# A nanobody against a metagenomic tail protein

The target is a tail protein known from metagenomes, and its sequence may represent just one domain.

Target sequence: MPIQDAPDGTLWTQIVDVVVDIPVPGAPAHETAVTKLARLATSSTSYGTVVSWTVTAAKIGVLRFVEMESDNYSKTRFQLTITGIVQFTDIQIESSLTLEWPDVKLAAAAVVLLEAKSSDGTAINVDGDILGKEVG

The binder is a nanobody, numbered sequentially along its chain like the target.

Starting nanobody: DVQLVESGGGLVQPGGSLRLSCAASGDTSNIRSMGWYRQAPGKQRELVATIKRFGGPDYADSVKGRFTISRDNAKNTVYLQMNSLRPEDTAVYYCNALVFVGNSELEDYWGQGTLVTVSS

Here is the predicted structure of the unmutated complex.
């Protein structure tokens, strides 16, 4: 029996390091991998969605990676928005980019949105990946 | 559809090297990535390495520094250079292609597999 003594008023419900079959929040059976991969083909000079993740109702999202690539980096501009907050906009990258978040939790219905546009109307193809998990 | 043909497997002594090849044919323009998986007897199929069409490679921890994946875009072929081979690398190696069916819908295609045996 654990150190929180009690059944009654009782410590007991608060422990422990016992090996019991207690359903523990965050047990592996309650995690779902999130792997969103998509391609945007566009010539628009306005942002369009490459890939997005909306955290499922009643879950907590854990964001791990956002990756982005283009077949024409000089003509591609990127924007990343997390929970409605722009993380960056109008950036040009020189080669594929992977951004990592070691411990970012997102509420249900939060949105991770990667967007791209053509800088001058040249047709581009943009691949994007969002990797993480949902817990609950 | 995409068809994948592997080659290059065989028997090799520990510490040796092999190079696997995978040629893709058919509707290859929508390939997102290609890669190698392996399956040893009694084990689940596991990822070895992938390479993205517009990006670079990624490796399983167990093969980093020993294996190198590369791509020849003109031939629609990916290669797996396997160096410093160990008995635990013995498996059937399968080529995989991950292909966009629409803008966000993906489908896996698999080759027939090529056997790699590492033993003295």
């Amino acid at each position: 029996m654990p150190i929180q003594d009690a059944p009654d008023g009782t410590l007991w419900t608060q422990i422990v390091d016992v090996v019991v079959d207690i359903p523990v929040p965050g047990a592996p059976a309650h995690e779902t991998a999130v792997t969103k991969l998509a391609r945007l083909a566009t010539s628009s000079t306005s942002y369009g969605t490459v890939v997005s993740w909306t955290v499922t109702a009643a879950k907590i999202g854990v964001l791990r990676f956002v990756e982005m690539e283009s077949d024409n980096y000089s003509k591609t501009r990127f924007q990343l928005t997390i929970t409605g907050i722009v993380q960056f906009t109008d950036i040009q990258i020189e080669s594929s980019l992977t951004l990592e978040w070691p411990d970012v939790k997102l509420a249900a219905a939060a949105v991770v949105l990667l967007e791209a546009k053509s800088s001058d109307g040249t047709a581009i193809n943009v691949d994007g990946d969002i990797l993480g998990k949902e817990v609950g | 559809d995409v068809q994948l043909v592997e080659s290059g497997g065989g028997l090799v002594q520990p510490g040796g090297s092999l190079r696997l090849s995978c040629a893709a044919s058919g509707d290859t323009s929508n390939i997102r990535s290609m890669g190698w998986y392996r399956q040893a007897p009694g084990k689940q199929r596991e990822l070895v390495a992938t390479i993205k069409r517009f990006g670079g490679p990624d490796y399983a921890d167990s093969v980093k520094g020993r294996f190198t994946i590369s791509r020849d875009n003109a031939k629609n072929t990916v290669y797996l250079q396997m160096n410093s081979l160990r008995p635990e690398d013995t498996a059937v190696y399968y080529c995989n292609a991950l292909v966009f069916v629409g803008n966000s819908e993906l489908e896996d295609y698999w080759g027939q597999g090529t056997l790699v045996t590492v033993s003295s």

The site on the target includes the strand residues Leu37, Ala38 and Arg39, the acidic strand residues Glu67, Glu69, Asp127 and Asp129, their neighbours Ser70 and Asn125, and the loop residues Asp71, Tyr73 and Ser96. Nothing here has been made or tested; all structures and outcomes are computed. Each trial edits the incumbent, meaning the best nanobody so far, and is compared with it.

## The Arg39 strand and the acidic patch

Is binding lost with N103Q? The binder's Asn103, in CDR3, makes a backbone-to-backbone hydrogen bond with target Arg39.

No, predicted binding improves, and the edit is carried forward. Gln103 makes the same bond, as a backbone interaction allows, so this contact does not explain the gain.

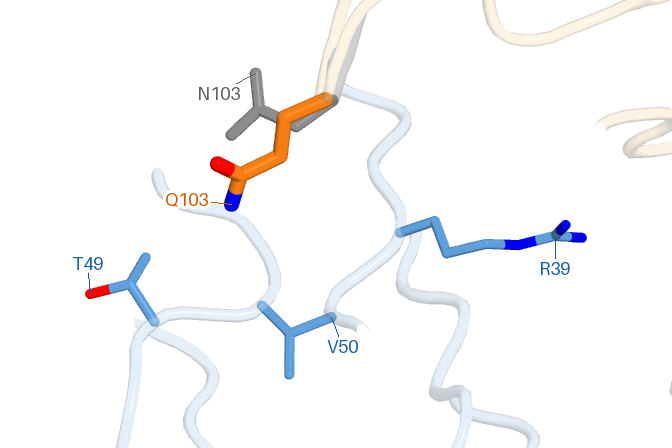
N103Q near target Arg39, Thr49 and Val50, with the old side chain gray, the new one orange and target residues blue. The close-ups each come from a single predicted structure, whose polar contacts are dashed; some don't hold up in repeat predictions, and the text doesn't count them.

Does R32T+K52Y outperform the incumbent? The binder's Arg32, in CDR1, forms a salt bridge with target Asp129. Its Lys52, in CDR2, bridges to target Glu67, Glu69 and Asp129.

No, it is predicted to do far worse, and no reliable binding pose emerges. Removing two positive charges from an acidic patch is a plausible cause, though their effects cannot be separated.

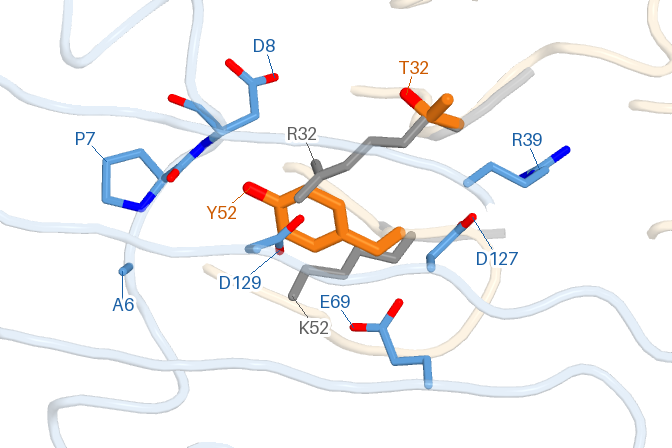
R32T+K52Y overlaid on the incumbent's pose, near target Arg39, Glu69, Asp127 and Asp129.

Could you say whether K52H+S104M is favourable? Binder Lys52 holds those salt bridges, while Ser104 in CDR3 only grazes target Leu37 and Ala38.

It is highly unfavourable in the prediction, which cannot place the nanobody with confidence. Histidine is shorter than lysine and mostly neutral, so it probably cannot sustain the bridges. Methionine may also contribute.

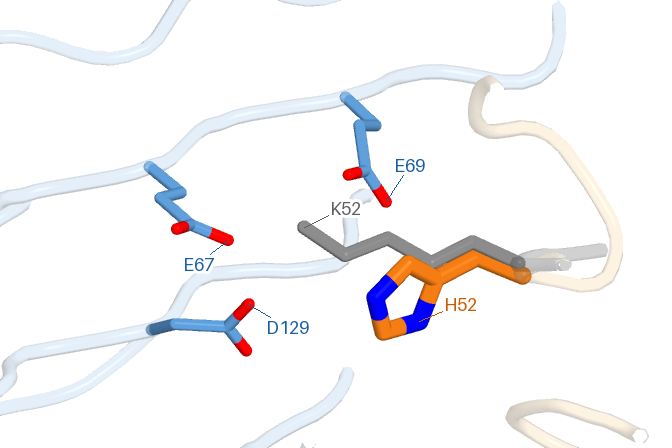
K52H overlaid on the incumbent's pose, near target Glu67, Glu69 and Asp129.

## The surface around Ser70 and Asp71

Does binding decline with F54E+D58S? In CDR2, the binder's Phe54 rests against target Arg39, Ser70, Asp71, Asn125 and Asp127, and makes a backbone hydrogen bond to Tyr73. Binder Asp58 has no lasting contact.

Yes, predicted binding falls sharply, leaving no dependable pose. Glutamate would replace a broad packing surface with a negative charge beside two target aspartates. That makes F54E the likelier cause, though it is not isolated.

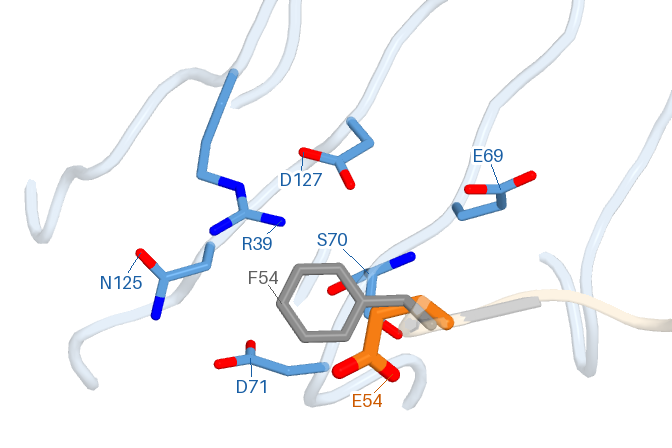
F54E overlaid on the incumbent's pose, near target Arg39, Ser70, Asp71, Asn125 and Asp127.

Is it correct that N30D+F54R beats the incumbent? Binder Asn30, in CDR1, brushes target Arg39, and Phe54 makes the contacts just described.

No, it is predicted to be much worse, again without a settled pose. Arginine might suit the target's aspartates, but it would also meet target Arg39. With variants of both charges faring badly, the ring's packing probably matters more than charge pairing.

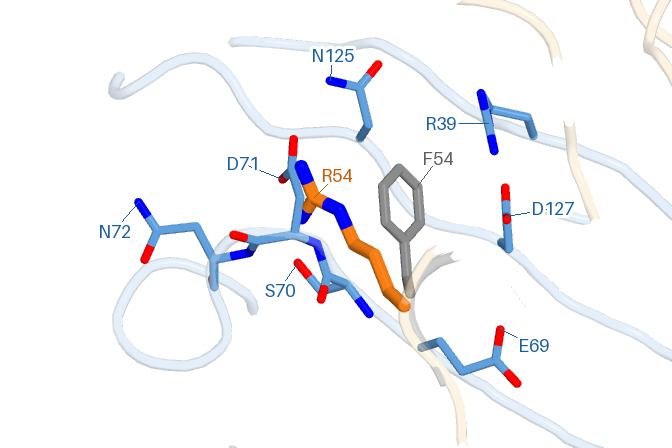
F54R overlaid on the incumbent's pose, near target Arg39, Glu69, Asp71 and Asp127.

## Leu37, Asp127 and their surroundings

Is R32H+S104D a favourable change? Binder Arg32 pairs with target Asp129, and Ser104 lightly touches target Leu37 and Ala38.

Yes, the prediction is favourable, and this becomes the incumbent. His32 lies against target Leu37 and Asp127, and Asp104 against Ala38. Binder Lys52 loses its bridge to Asp129, while binder Arg53 no longer sits near the like charge of target Arg39. New packing and less repulsion may outweigh the lost bridges, but neither edit can claim the gain alone. Position 32 evidently does not need arginine.

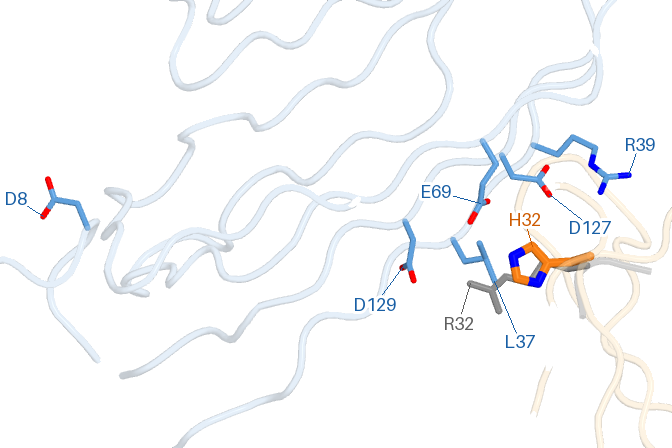
R32H near target Leu37, Arg39, Glu69, Asp127 and Asp129.

Is binding lost with L106W? The binder's Leu106, in CDR3, sits against target Leu37.

No, predicted binding is preserved, and the incumbent stays. Trp106 still touches Leu37, which binder Leu98 now reaches too, and binder His32 gains a hydrogen bond to target Asp127. The extra bulk seems to fit, but added contacts do not guarantee a better design.

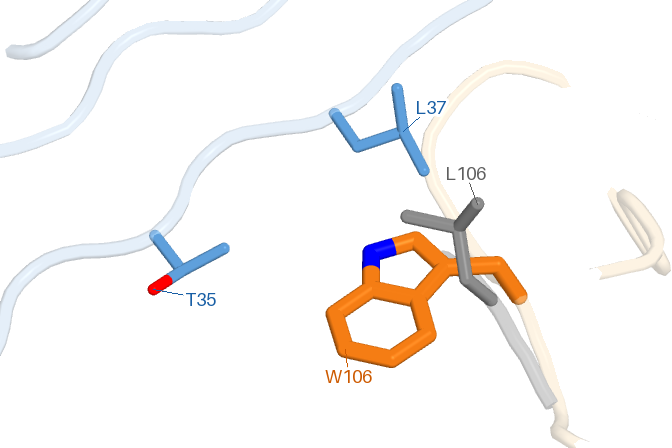
L106W near target Thr35 and Leu37.

Does F54W+G55S outperform the incumbent? Binder Phe54 covers the surface around target Ser70 and Asp71, while Gly55 skims target Glu69 and Ser96.

No, it underperforms in the prediction. Trp54 keeps the packing and extends it to Glu69, but lacks the backbone bond to target Tyr73. Ser55 hydrogen-bonds to Glu69, and binder His32 to Asp127, yet binder Lys52 loses its Glu69 salt bridge. The larger residues may crowd Glu69, trading a charge pair for less useful contacts.

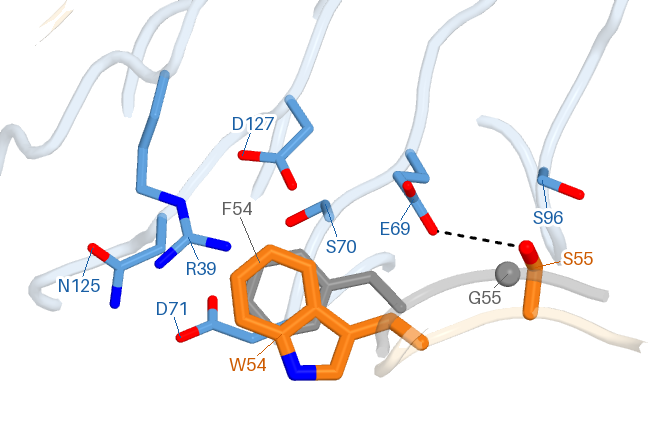
F54W+G55S near target Arg39, Glu69, Ser70, Asp71 and Ser96.

Would F100W+D104E be favourable? In CDR3, the binder's Phe100 lies across target Leu37, Ala38, Arg39 and Asp127, and Asp104 touches Ala38.

No, it is predicted to be very unfavourable, and the pose becomes uncertain. Both edits preserve chemical character while adding size, which suggests limited room along this strand. Either could be responsible.

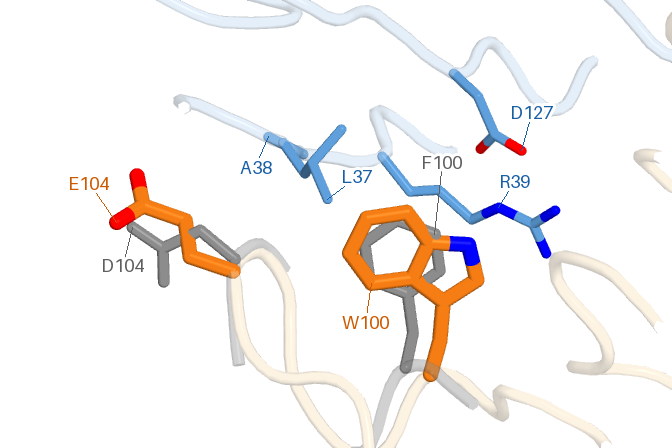
F100W+D104E near target Leu37, Ala38, Arg39 and Asp127.

Does binding suffer with H32Y+Q103N? Binder His32 meets target Leu37 and Asp127, and Gln103 bonds backbone to backbone with target Arg39.

No, predicted binding holds about level, and the incumbent is retained. Tyr32 and Asn103 repeat the old contacts, consistent with one ring replacing another and a backbone bond surviving a side-chain swap. Glutamine's earlier advantage is not evident in this combination.

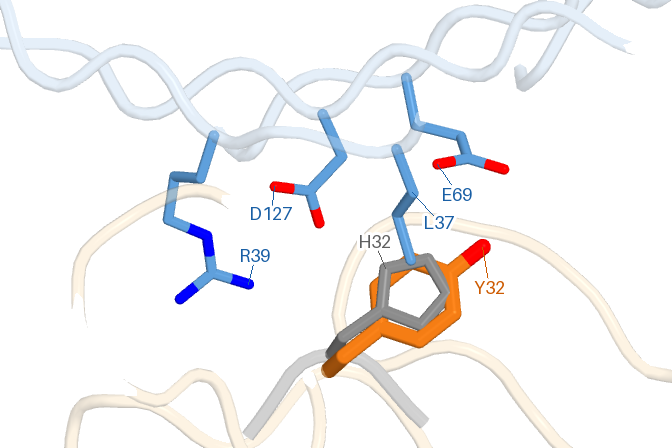
H32Y near target Leu37, Arg39, Glu69 and Asp127.

Can G102T+L106T be said to outperform the incumbent? Binder Gly102, in CDR3, has no persistent target contact, and Leu106 leans on target Leu37.

Yes, it is predicted to bind better, and both edits are kept. Thr102 makes no stable contact either, Thr106 still meets Leu37, and binder Arg53 is again near target Arg39. These contacts do not account for the gain. Branched threonines might steady the loop, but that is conjecture.

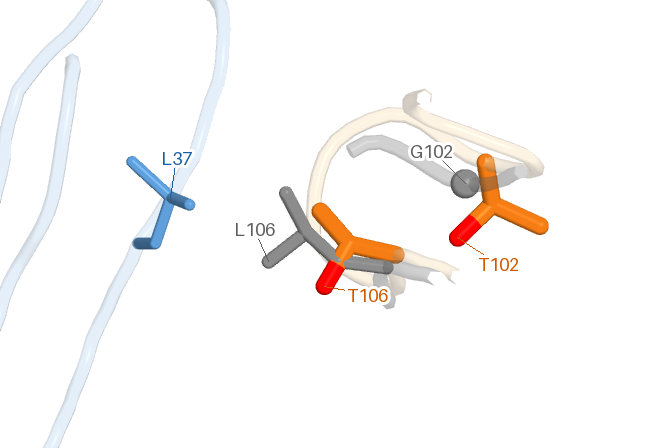
G102T+L106T near target Leu37.

Could you say whether D58K+F100R helps? Binder Asp58 makes no regular contact, whereas Phe100 spans target Leu37, Ala38, Arg39 and Asp127.

It does not: predicted binding is far poorer, with no trustworthy pose. Arginine would put a positive charge beside target Arg39 and remove the ring from a partly nonpolar surface. F100R is the stronger suspect, although D58K comes with it.

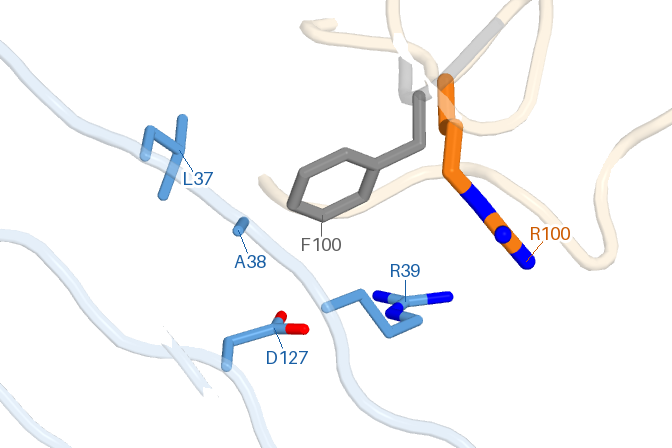
F100R overlaid on the incumbent's pose, near target Leu37, Ala38, Arg39 and Asp127.

## The rim and the CDR1 contacts

Is binding lost with T28I+D108E? Neither binder Thr28 in CDR1 nor Asp108 in CDR3 keeps contact with the target.

No, it is predicted to be about the same, so the incumbent stands. The new residues also stay clear of the target, which probably explains the tolerance. Binder Ser29 loses a backbone hydrogen bond to target Arg39 at no evident cost.

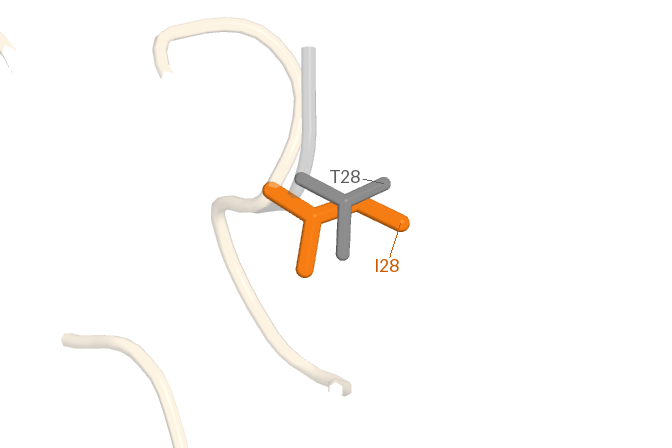
T28I, with no target residue close enough to be drawn.

Does H32Y on its own outperform the incumbent? Binder His32 rests on target Leu37 and Asp127.

No, predicted performance is on par, and the edit is not adopted. Tyr32 touches the same two residues, suggesting that either ring supplies the flat surface this spot uses.

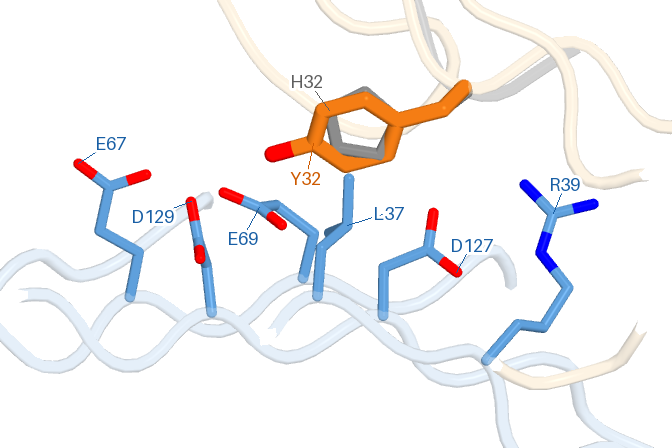
H32Y near target Leu37, Arg39, Asp127 and Asp129.

Is N30D+I31F a favourable change? Binder Asn30 only just reaches target Arg39, and Ile31 makes a backbone hydrogen bond to it.

The prediction is neutral, leaving the incumbent in place. Asp30 remains a glancing contact and forms no salt bridge, while Phe31 keeps the backbone bond. Tolerance of N30D here points to F54R as the likelier problem in their earlier pairing.

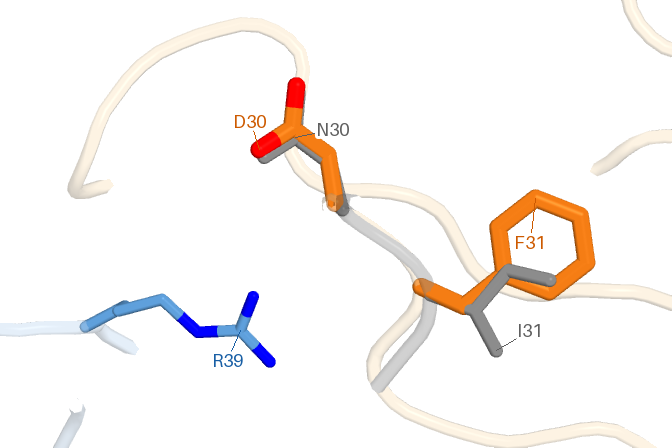
N30D+I31F near target Arg39.

## The glutamates and the strand edge

Does binding decline with K52R+G56R? Binder Lys52 bridges target Glu67 and Glu69, and Gly56 in CDR2 grazes target Ser96.

Yes, predicted binding declines. Arg52 keeps both bridges and adds one to target Asp129, while Arg56 only brushes target Glu67, Ser96 and Thr98. The contacts do not explain the loss. Replacing glycine may strain the loop, or arginine may fit less well than lysine.

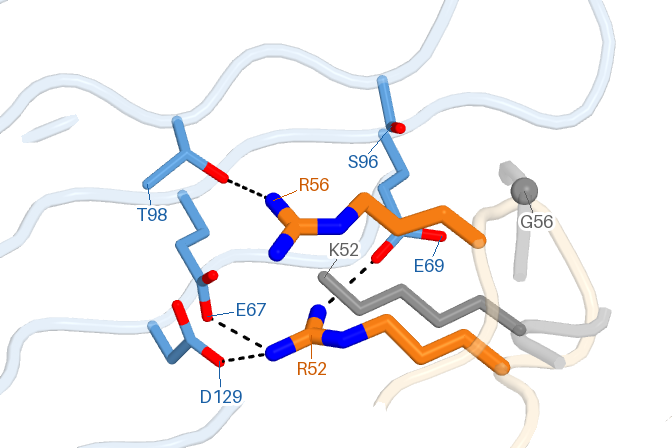
K52R+G56R near target Glu67, Glu69, Ser96, Thr98 and Asp129.

Is it correct that H32Y+Q103R outperforms the incumbent? Binder His32 lies on target Leu37 and Asp127, and Gln103 shares a backbone bond with target Arg39.

Yes, it is predicted to bind better and becomes the incumbent. Tyr32 and Arg103 preserve those contacts. Because H32Y alone was neutral on the same incumbent, Q103R probably supplies the gain, by itself or together with tyrosine. No new contact shows why.

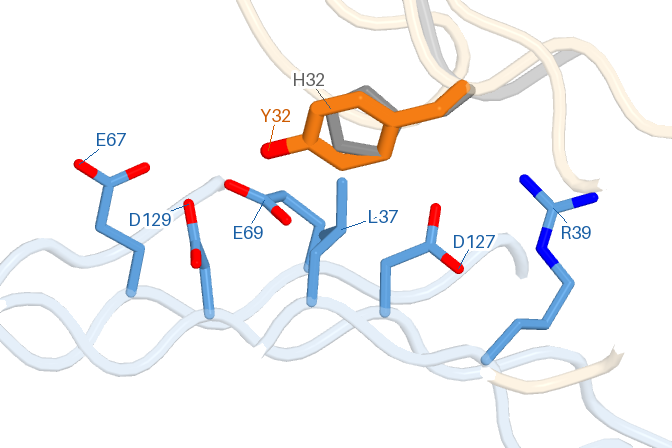
H32Y near target Leu37, Arg39, Glu69, Asp127 and Asp129.

## What the target wants

That variant is the best overall, with a confidently modelled interface and predicted binding far better than at the start. It differs from the starting nanobody by R32Y+G102T+N103R+S104D+L106T.

Final nanobody: DVQLVESGGGLVQPGGSLRLSCAASGDTSNIYSMGWYRQAPGKQRELVATIKRFGGPDYADSVKGRFTISRDNAKNTVYLQMNSLRPEDTAVYYCNALVFVTRDETEDYWGQGTLVTVSS

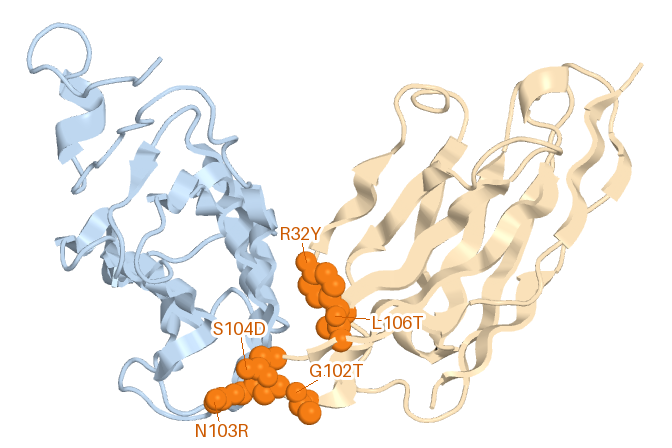
The whole final complex, with the target pale blue, the binder pale orange and the side chains that differ from the start as orange spheres.

The predictions favour phenylalanine at binder positions 54 and 100, one over the surface around target Ser70 and Asp71, the other along Leu37 to Arg39. They also favour lysine at 52, facing target Glu67 and Glu69. Every variant that replaces one of these three does worse, though each carries a second edit.

At binder position 32, histidine or tyrosine suits target Leu37 and Asp127. Binder positions 29, 31 and 103 hold target Arg39 through backbone hydrogen bonds, and 31 and 103 accept different side chains, with arginine preferred at 103. Position 106 meets target Leu37 with side chains small or large. Thr102, Asp104 and Thr106 belong to the favoured design, but their individual contributions are unresolved.

The predictions argue against charge or extra bulk at binder positions 54 and 100, against losing the positive charge at 52, and, more tentatively, against enlarging the glycines at 55 and 56.